# Residue replacements in a minibinder against an Aspergillus nitroreductase domain-containing protein

The target was a nitroreductase domain-containing protein from Aspergillus, or possibly one domain of it.

Target sequence: MHSITAYRRSVHGLAGTSKLSDERVQEIISKVLSFAPSSYNTQPVCISLALGEKHKELWSIILKEAEPVLTSINLGLWQKLGPMFQSHKAAYGSILFWEREMHKATGHIFGEWGDHTQGIYQILVWTALELGGVGANLQHMNAIPAIEATIKKFAGVPDDYKLKAHLNYGDEQAARPEKPMKLPIDETLTIL

Starting minibinder sequence: MIRYDGDVATFYNEEGEELLALIVPLKKKGIPLDAKLYTNEQLKEYFDEFVETDEFDEMIKNYF

A model of the two together, with the target as the first chain:
């Protein structure tokens, strides 16, 4: 029984330090990219890594782009979200998960299977970081299209990549959140 | 401009460009409301009130 699955949490209280070296994190990511499965071995996932000062620069760009967008919708929205984005900037590193362009040969049904693959890669990286003793949280700043465009430019990836997720990580500096309530197993597991 | 698809609210600028998409349940006293029955101004007012609620604060802690 893997205890890491029970241990993993979305940890937002992250320090700007990491007990995992940059080399160890690169090793984790390289292994996931090398060995994680994908439907028809299409390998739709690409990863960008922004650590230390690059992580801070990334979140500074996000903050700068987010302020006018969110304020234009509602000032209170910006006033509540801005401090949360500042706290993410205080973490150590960013791991950006991209979908590379692959639709020419595979058709529309593989889009869904590509999203399945994203989940596999994201959870494998996340749990490996937690086994290494750091915390992480998953962000989806592509919910704001202007921010996705800015992140893409910052990362220098091809224009047809799509940002699917952003994992912030660092040493934990606050108590871990409690595990959320889950549905009873007899509601989600059927034994035939 | 606000458009709902299920619980997903999408905000647009005057040029029709998407600004943001959020999960914002449209309800009153726990009872789901049908977005088609409301004007854009009413949906905006609902969102502006929702931003000030404890429910919004809990949502953003788990989403952002």

All structures were generated by a model, and all effects on binding were predicted from them rather than measured.

## Step 1: glutamate 52 to leucine

The first replacement was glutamate 52 to leucine, in the binder's first helix. Glu52 only grazed the target's Gly76 and Lys80.

With leucine in place, the binder was predicted to bind about as well as before, and the starting design remained the running best. Leu52 brushed Lys80 alone, so the position was probably too peripheral for the loss of charge to matter.

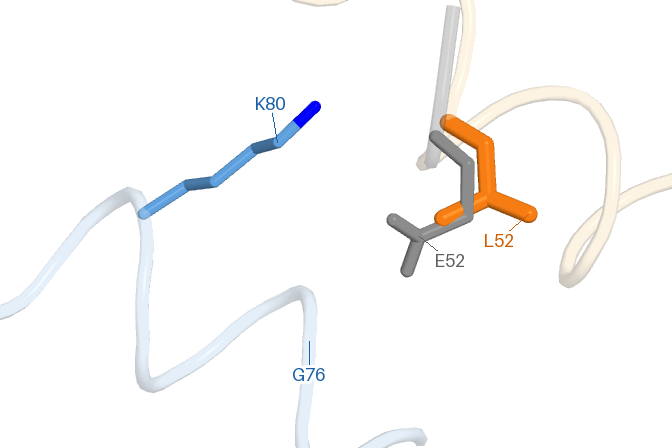
Glutamate 52 to leucine, with the old side chain in gray, the new one in orange, and the target's Gly76 and Lys80 in blue. Each close-up shows one of several predicted models, with close polar atoms joined by dashes; the text goes by what most predictions agree on, which may be fewer bonds.

## Step 2: phenylalanine 47 to leucine

This step changed phenylalanine 47 to leucine in the binder's first helix, where the ring lay against the target's Ile73 and Leu77.

The prediction flagged a large loss of affinity, and Phe47 was kept. The variant could not be placed reliably on the target, leaving its contacts unknown. Leucine may have been too small to cover both hydrophobic side chains.

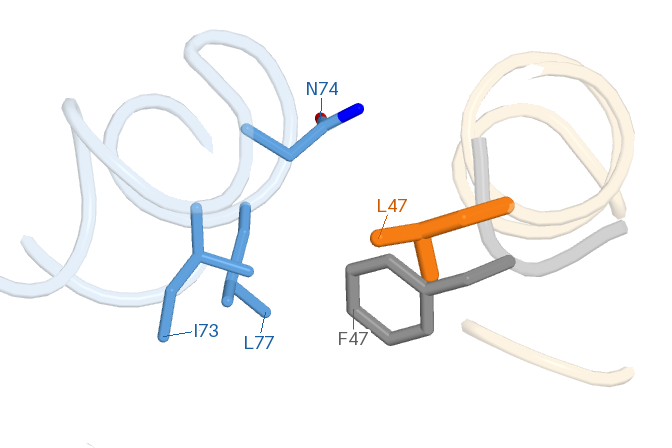
Phenylalanine 47 to leucine, beside the target's Ile73, Asn74 and Leu77.

## Step 3: alanine 21 to arginine

In the binder's third strand, alanine 21 was changed to arginine. Ala21 formed a backbone-to-backbone hydrogen bond with the target's Ala143.

The variant's predicted affinity was higher, and it became the running best. Arg21 kept the same bond, which does not involve the side chain. Arginine offers reach and additional hydrogen-bond donors, but the contacts at this step did not explain the gain.

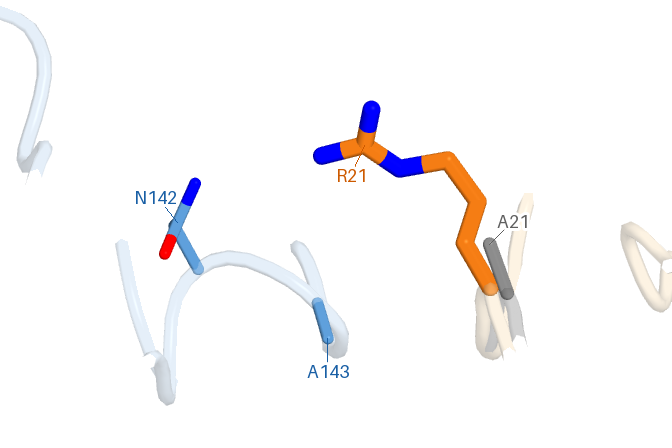
Alanine 21 to arginine, beside the target's Asn142 and Ala143.

## Step 4: glutamate 18 to isoleucine

The next replacement, glutamate 18 to isoleucine, fell in a binder loop that rested on the target's Pro145.

Bearing isoleucine, the binder was expected to bind with roughly unchanged strength, and the replacement was not adopted. Ile18 also rested on Pro145, suggesting that this contact needed only some hydrocarbon surface, which either side chain could supply.

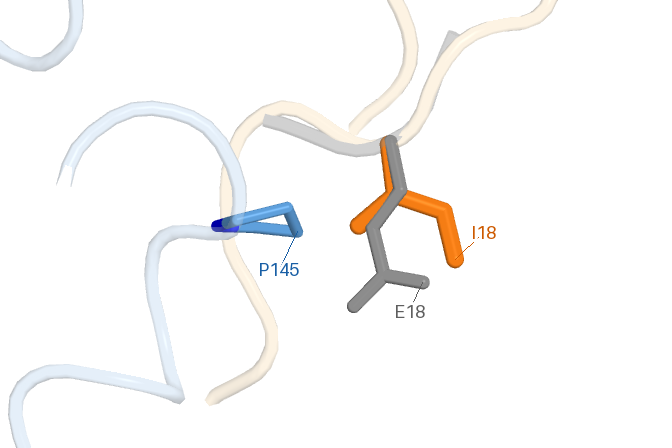
Glutamate 18 to isoleucine, beside the target's Pro145.

## Step 5: arginine 21 to valine, valine 51 to methionine, lysine 61 to glutamate

Three binder replacements came together: arginine 21 to valine, valine 51 to methionine and lysine 61 to glutamate. Arg21 was bonded to the target's Ala143. Val51, in the first helix, touched the target's Gly76 and made a backbone hydrogen bond to Lys80. Lys61, in the second helix, skimmed the target's His12 and Met84.

The modelled interface became much weaker, and all three were discarded. Val21 and Glu61 kept their predecessors' contacts, while Met51 additionally reached the target's Asn74 and Leu77. Elsewhere, the binder's Glu18 left Pro145 and its Phe47 left Ile73. The longer methionine may have shifted the binder, but no single replacement could be blamed.

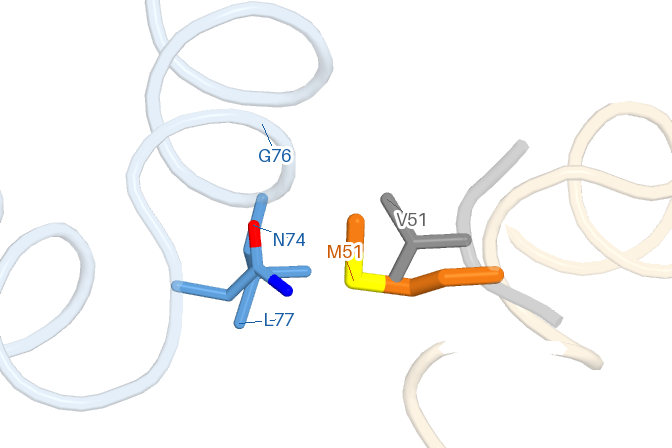
Valine 51 to methionine, beside the target's Asn74, Gly76 and Leu77.

## Step 6: leucine 19 to proline

Leucine 19 was changed to proline in the binder's third strand, where it nestled against the target's Val69 and Ile73.

With proline in place, predicted binding was far weaker than for the running best, so Leu19 stayed. Pro19 touched only Val69. The binder's Glu18 lost Pro145, and both its Leu20 and Arg21 lost their hold on Ala143. Proline lacks an amide hydrogen and restricts the backbone, so it probably distorted this whole stretch of strand.

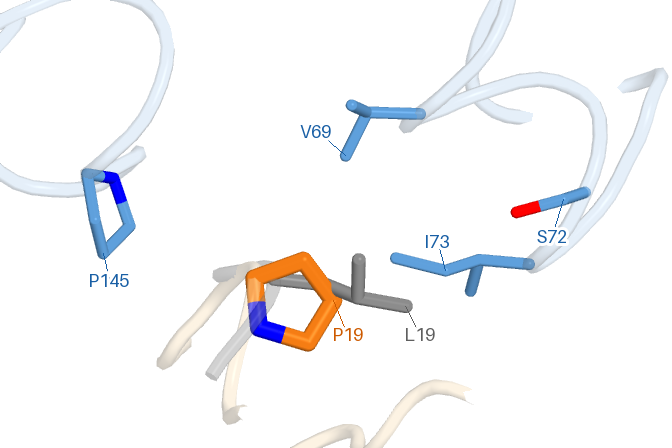
Leucine 19 to proline, beside the target's Val69, Ser72, Ile73 and Pro145.

## Step 7: phenylalanine 47 to leucine

Phenylalanine 47 to leucine was tried again, now in the binder carrying Arg21. The ring still spanned the target's Ile73 and Leu77.

The variant was predicted to bind much worse and was set aside. Leu47 met the target's Asn74 instead of either hydrophobic partner, and the binder's Lys44 lost its hydrogen bond to the Ile73 backbone. The broad ring appeared to seat the first helix in a way that leucine could not.

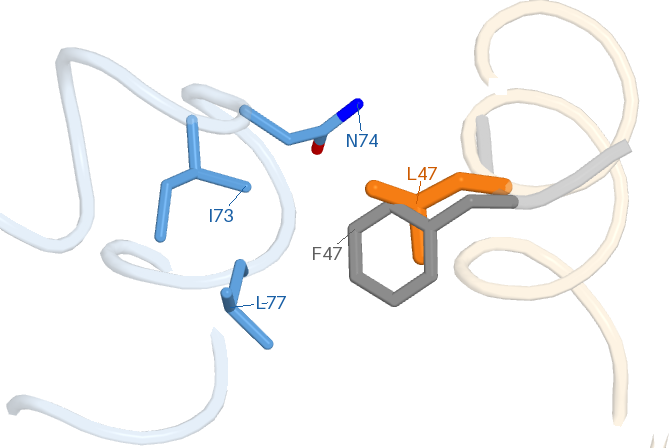
Phenylalanine 47 to leucine, with the target's Ile73, Asn74 and Leu77.

## Step 8: isoleucine 23 to phenylalanine, lysine 29 to aspartate, alanine 35 to proline

This step combined isoleucine 23 to phenylalanine, in the binder's third strand, with two loop replacements, lysine 29 to aspartate and alanine 35 to proline. None of the old residues touched the target consistently.

The prediction pointed to an affinity gain, and all three entered the running best. The new residues made no lasting target contact either, so the contacts offered no explanation. Better internal packing or a stiffer loop was conceivable, but the three contributions could not be separated.

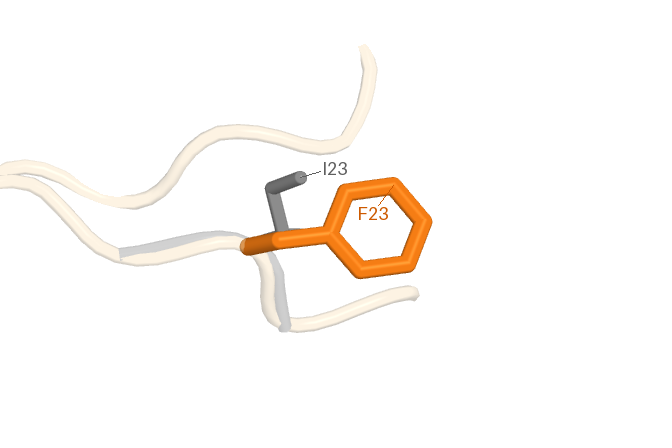
Isoleucine 23 to phenylalanine, with no target residue near enough to be drawn.

## Step 9: asparagine 62 to arginine

In the binder's second helix, asparagine 62 was changed to arginine. Asn62 had no regular partner on the target.

Computed affinity was higher than that of the running best, and Arg62 was carried forward. It lay against the target's Pro180, while the binder's Leu20 gained contact with Leu70 and its Val51 lost contact with Asn74. The long side chain plausibly extended the interface to a target loop beyond the reach of asparagine.

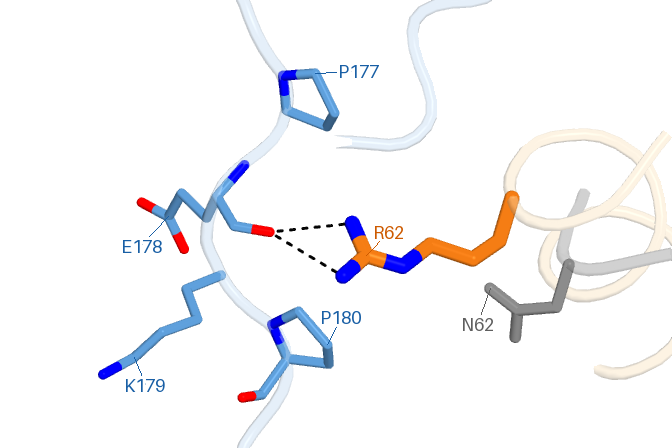
Asparagine 62 to arginine, beside the target's Pro177, Glu178, Lys179 and Pro180.

## Step 10: phenylalanine 50 to leucine

Phenylalanine 50 to leucine altered a residue of the binder's first helix that had no persistent contact with the target.

Bearing this replacement, the binder was predicted to bind less strongly, and Phe50 was retained. Leu50 also stayed off the target. The binder gained contacts from Leu20 to Ala143, Val51 to Asn74 and the Thr53 backbone to Lys80, but its Phe47 parted from Ile73. Phe50 may have helped to position the helix from within the binder.

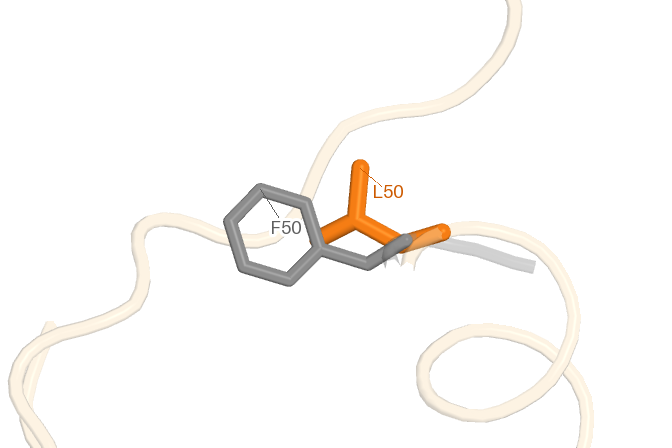
Phenylalanine 50 to leucine, with no target residue close enough to appear.

## Step 11: phenylalanine 64 to tyrosine

At the binder's C-terminus, phenylalanine 64 was changed to tyrosine. Phe64 sat among the target's Leu81, Met84 and Phe85, with a backbone hydrogen bond to His88.

Under this replacement the computed interface weakened, and it was dropped. Tyr64 kept those contacts except Phe85. The binder's Val51 gained Leu77, but its Leu19 lost both Val69 and Ile73. The added hydroxyl was probably ill suited to a nonpolar patch, and accommodating it may have tilted the binder.

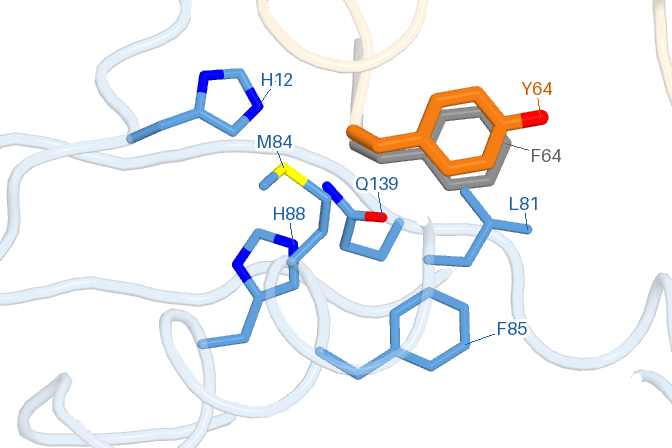
Phenylalanine 64 to tyrosine, among the target's His12, Leu81, Met84, Phe85, His88 and Gln139.

## Step 12: leucine 19 to lysine, lysine 44 to isoleucine, arginine 62 to isoleucine

The binder next received leucine 19 to lysine, lysine 44 to isoleucine and arginine 62 to isoleucine. Leu19 touched the target's Val69 and Ile73, Lys44 bonded from the first helix to the Ile73 backbone, and Arg62 touched Pro180.

With all three in place, predicted binding was weaker than for the running best, and none was kept. Lys19 retained only Val69, and neither isoleucine held a target contact, although the binder's Val51 gained Asn74. Each replacement removed an interaction, so any of them could have contributed.

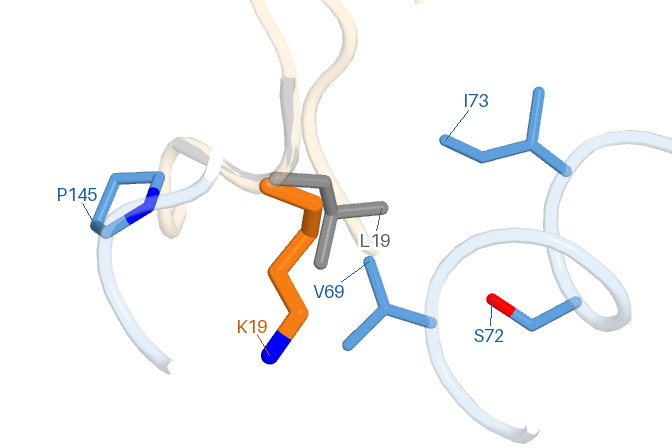
Leucine 19 to lysine, beside the target's Val69, Ser72, Ile73 and Pro145.

## Step 13: glutamate 18 to isoleucine

Glutamate 18 to isoleucine was repeated on the current running best, whose Glu18 still leaned on the target's Pro145.

The binder was again predicted to bind about equally well, and Glu18 remained. Ile18 preserved the proline contact, and the binder's Leu20 picked up Ala143 without evident benefit. The charge at this loop position seemed to matter little.

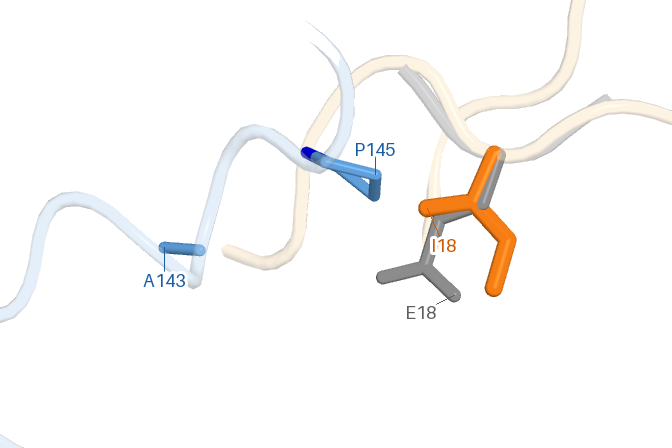
Glutamate 18 to isoleucine, beside the target's Ala143 and Pro145.

## Step 14: lysine 27 to phenylalanine

Lysine 27 was changed to phenylalanine in a binder loop, where it made no sustained contact with the target.

The prediction indicated a loss of affinity, and Lys27 was kept. Phe27 did not engage the target either, leaving the result unexplained by contacts. A hydrophobic ring may have suited the binder's own loop less well than a flexible, charged side chain.

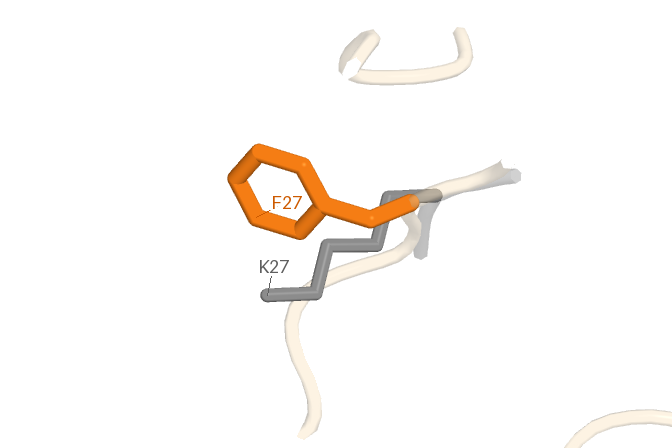
Lysine 27 to phenylalanine, with no target residue within drawing distance.

## Step 15: proline 32 to glutamate

Proline 32 to glutamate affected another binder loop residue without a steady target partner.

The variant's computed affinity was about the same as that of the running best, which stood unchanged. Glu32 found no partner either, and the loop apparently tolerated both the charge and the freer backbone.

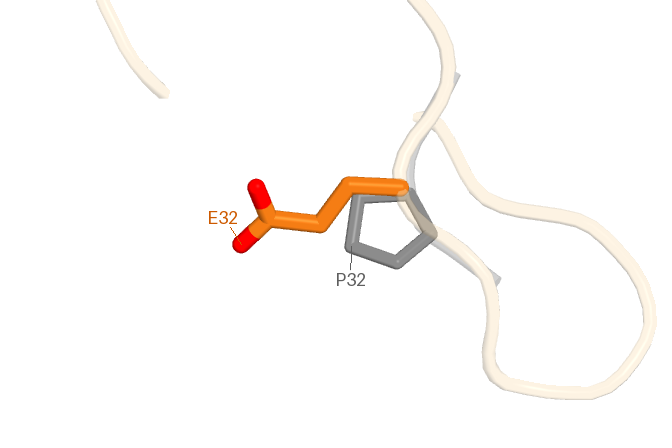
Proline 32 to glutamate, with no target residue near enough to be shown.

## Step 16: leucine 19 to tyrosine

Leucine 19 was changed to tyrosine, at the point where the binder's third strand met the target's Val69 and Ile73.

Bearing tyrosine, the binder was expected to bind far less strongly, and the replacement was rejected. Tyr19 kept both partners, the binder's Leu22 and Val51 gained Leu77, and its Thr53 backbone bonded to Lys80. However, the binder's Glu18, Phe47 and Phe64 lost the target's Pro145, Ile73 and Met84, respectively. The larger ring probably forced a different seating, for which the added contacts did not compensate.

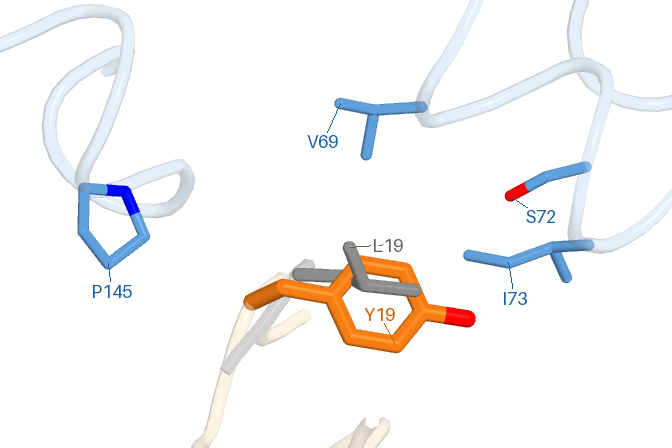
Leucine 19 to tyrosine, beside the target's Val69, Ser72, Ile73 and Pro145.

## Step 17: valine 51 to histidine

In the binder's first helix, valine 51 was changed to histidine. Val51 lay against the target's Gly76, and its backbone bonded to Lys80.

The predicted interface became much weaker, so Val51 stayed. His51 kept both interactions and added packing and a hydrogen bond with the target's Asn74, but the binder's Leu20 lost Leu70 and its Phe47 lost Ile73. Glycine lets helices approach closely, and a bulky residue opposite it may have wedged them apart.

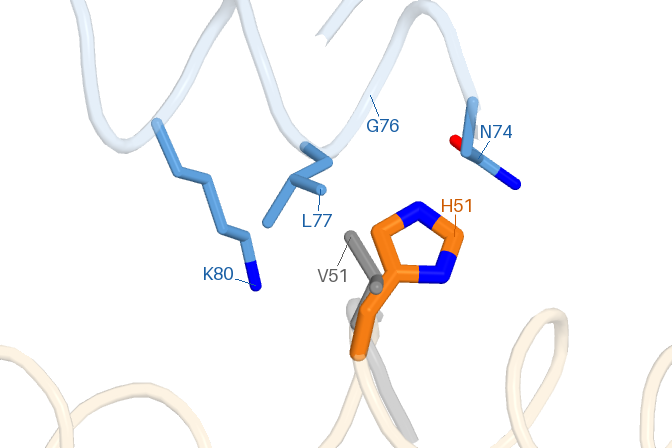
Valine 51 to histidine, beside the target's Asn74, Gly76, Leu77 and Lys80.

## Step 18: aspartate 5 to lysine

Aspartate 5 to lysine reversed a charge in the binder's first strand, at a position with no stable target contact.

With lysine in place, predicted binding was about the same as for the running best, and Asp5 was retained. Lys5 likewise stayed clear of the target, which probably explained the indifference.

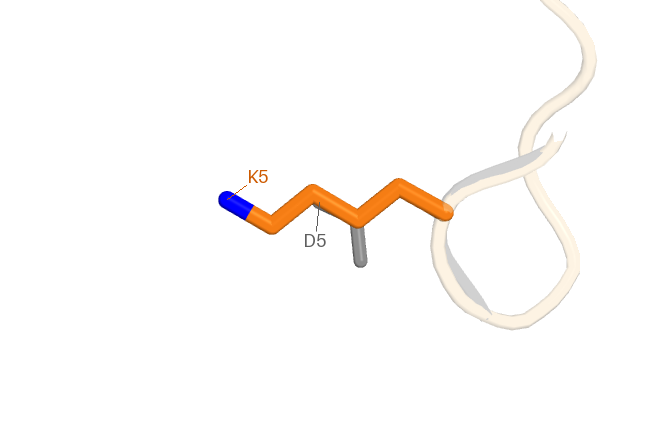
Aspartate 5 to lysine, with no target residue close enough to be drawn.

## The final design

The best design overall emerged from step 9 and was predicted to bind far better than the start. It carried alanine 21 to arginine, isoleucine 23 to phenylalanine, lysine 29 to aspartate, alanine 35 to proline and asparagine 62 to arginine.

Final sequence: MIRYDGDVATFYNEEGEELLRLFVPLKKDGIPLDPKLYTNEQLKEYFDEFVETDEFDEMIKRYF

Its interface was modelled with confidence. Here the binder's Arg21 also formed a hydrogen bond to the backbone of the target's Asn142, a possible reason for the gain in step 3.

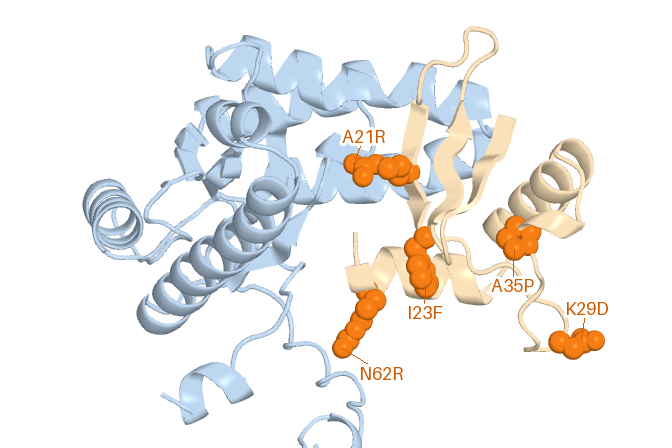
The whole final complex, with the target in pale blue, the binder in pale orange and the side chains that differ from the start as orange spheres.

## What the predictions favored

The predictions favored close hydrophobic coverage of the target's helical surface from Val69 to Phe85. Ile73 appeared central: the binder's Phe11, Leu19, Leu20 and Phe47 surrounded it, Lys44 bonded to its backbone, and most variants with weaker predicted binding lost a contact there. Among the binder residues tried, the preferences were a medium-sized aliphatic leucine at 19, a compact valine at 51, and phenylalanine at 47 and 64. The binder's Phe56 and Ile60 completed this surface, flanked by a hydrogen bond from Asp48 to the target's Asn74 and a salt bridge from Asp57 to its Lys80, although these four were never varied.

At the edges, the predictions favored arginine at binder position 21, with its backbone bond to the target's Ala143 intact, and arginine at 62, reaching Pro180. Binder positions 5, 18 and 32 tolerated the replacements tried. The changes at 23, 29 and 35 were supported only as a group.

The predictions argued against proline or tyrosine at binder position 19, shrinking the ring at 47, extra bulk at 51 and a hydroxyl at 64. They also disfavored leucine at 50 and phenylalanine at 27, although neither engaged the target. New contacts elsewhere did not make up for a loosened hold on the target's Ile73.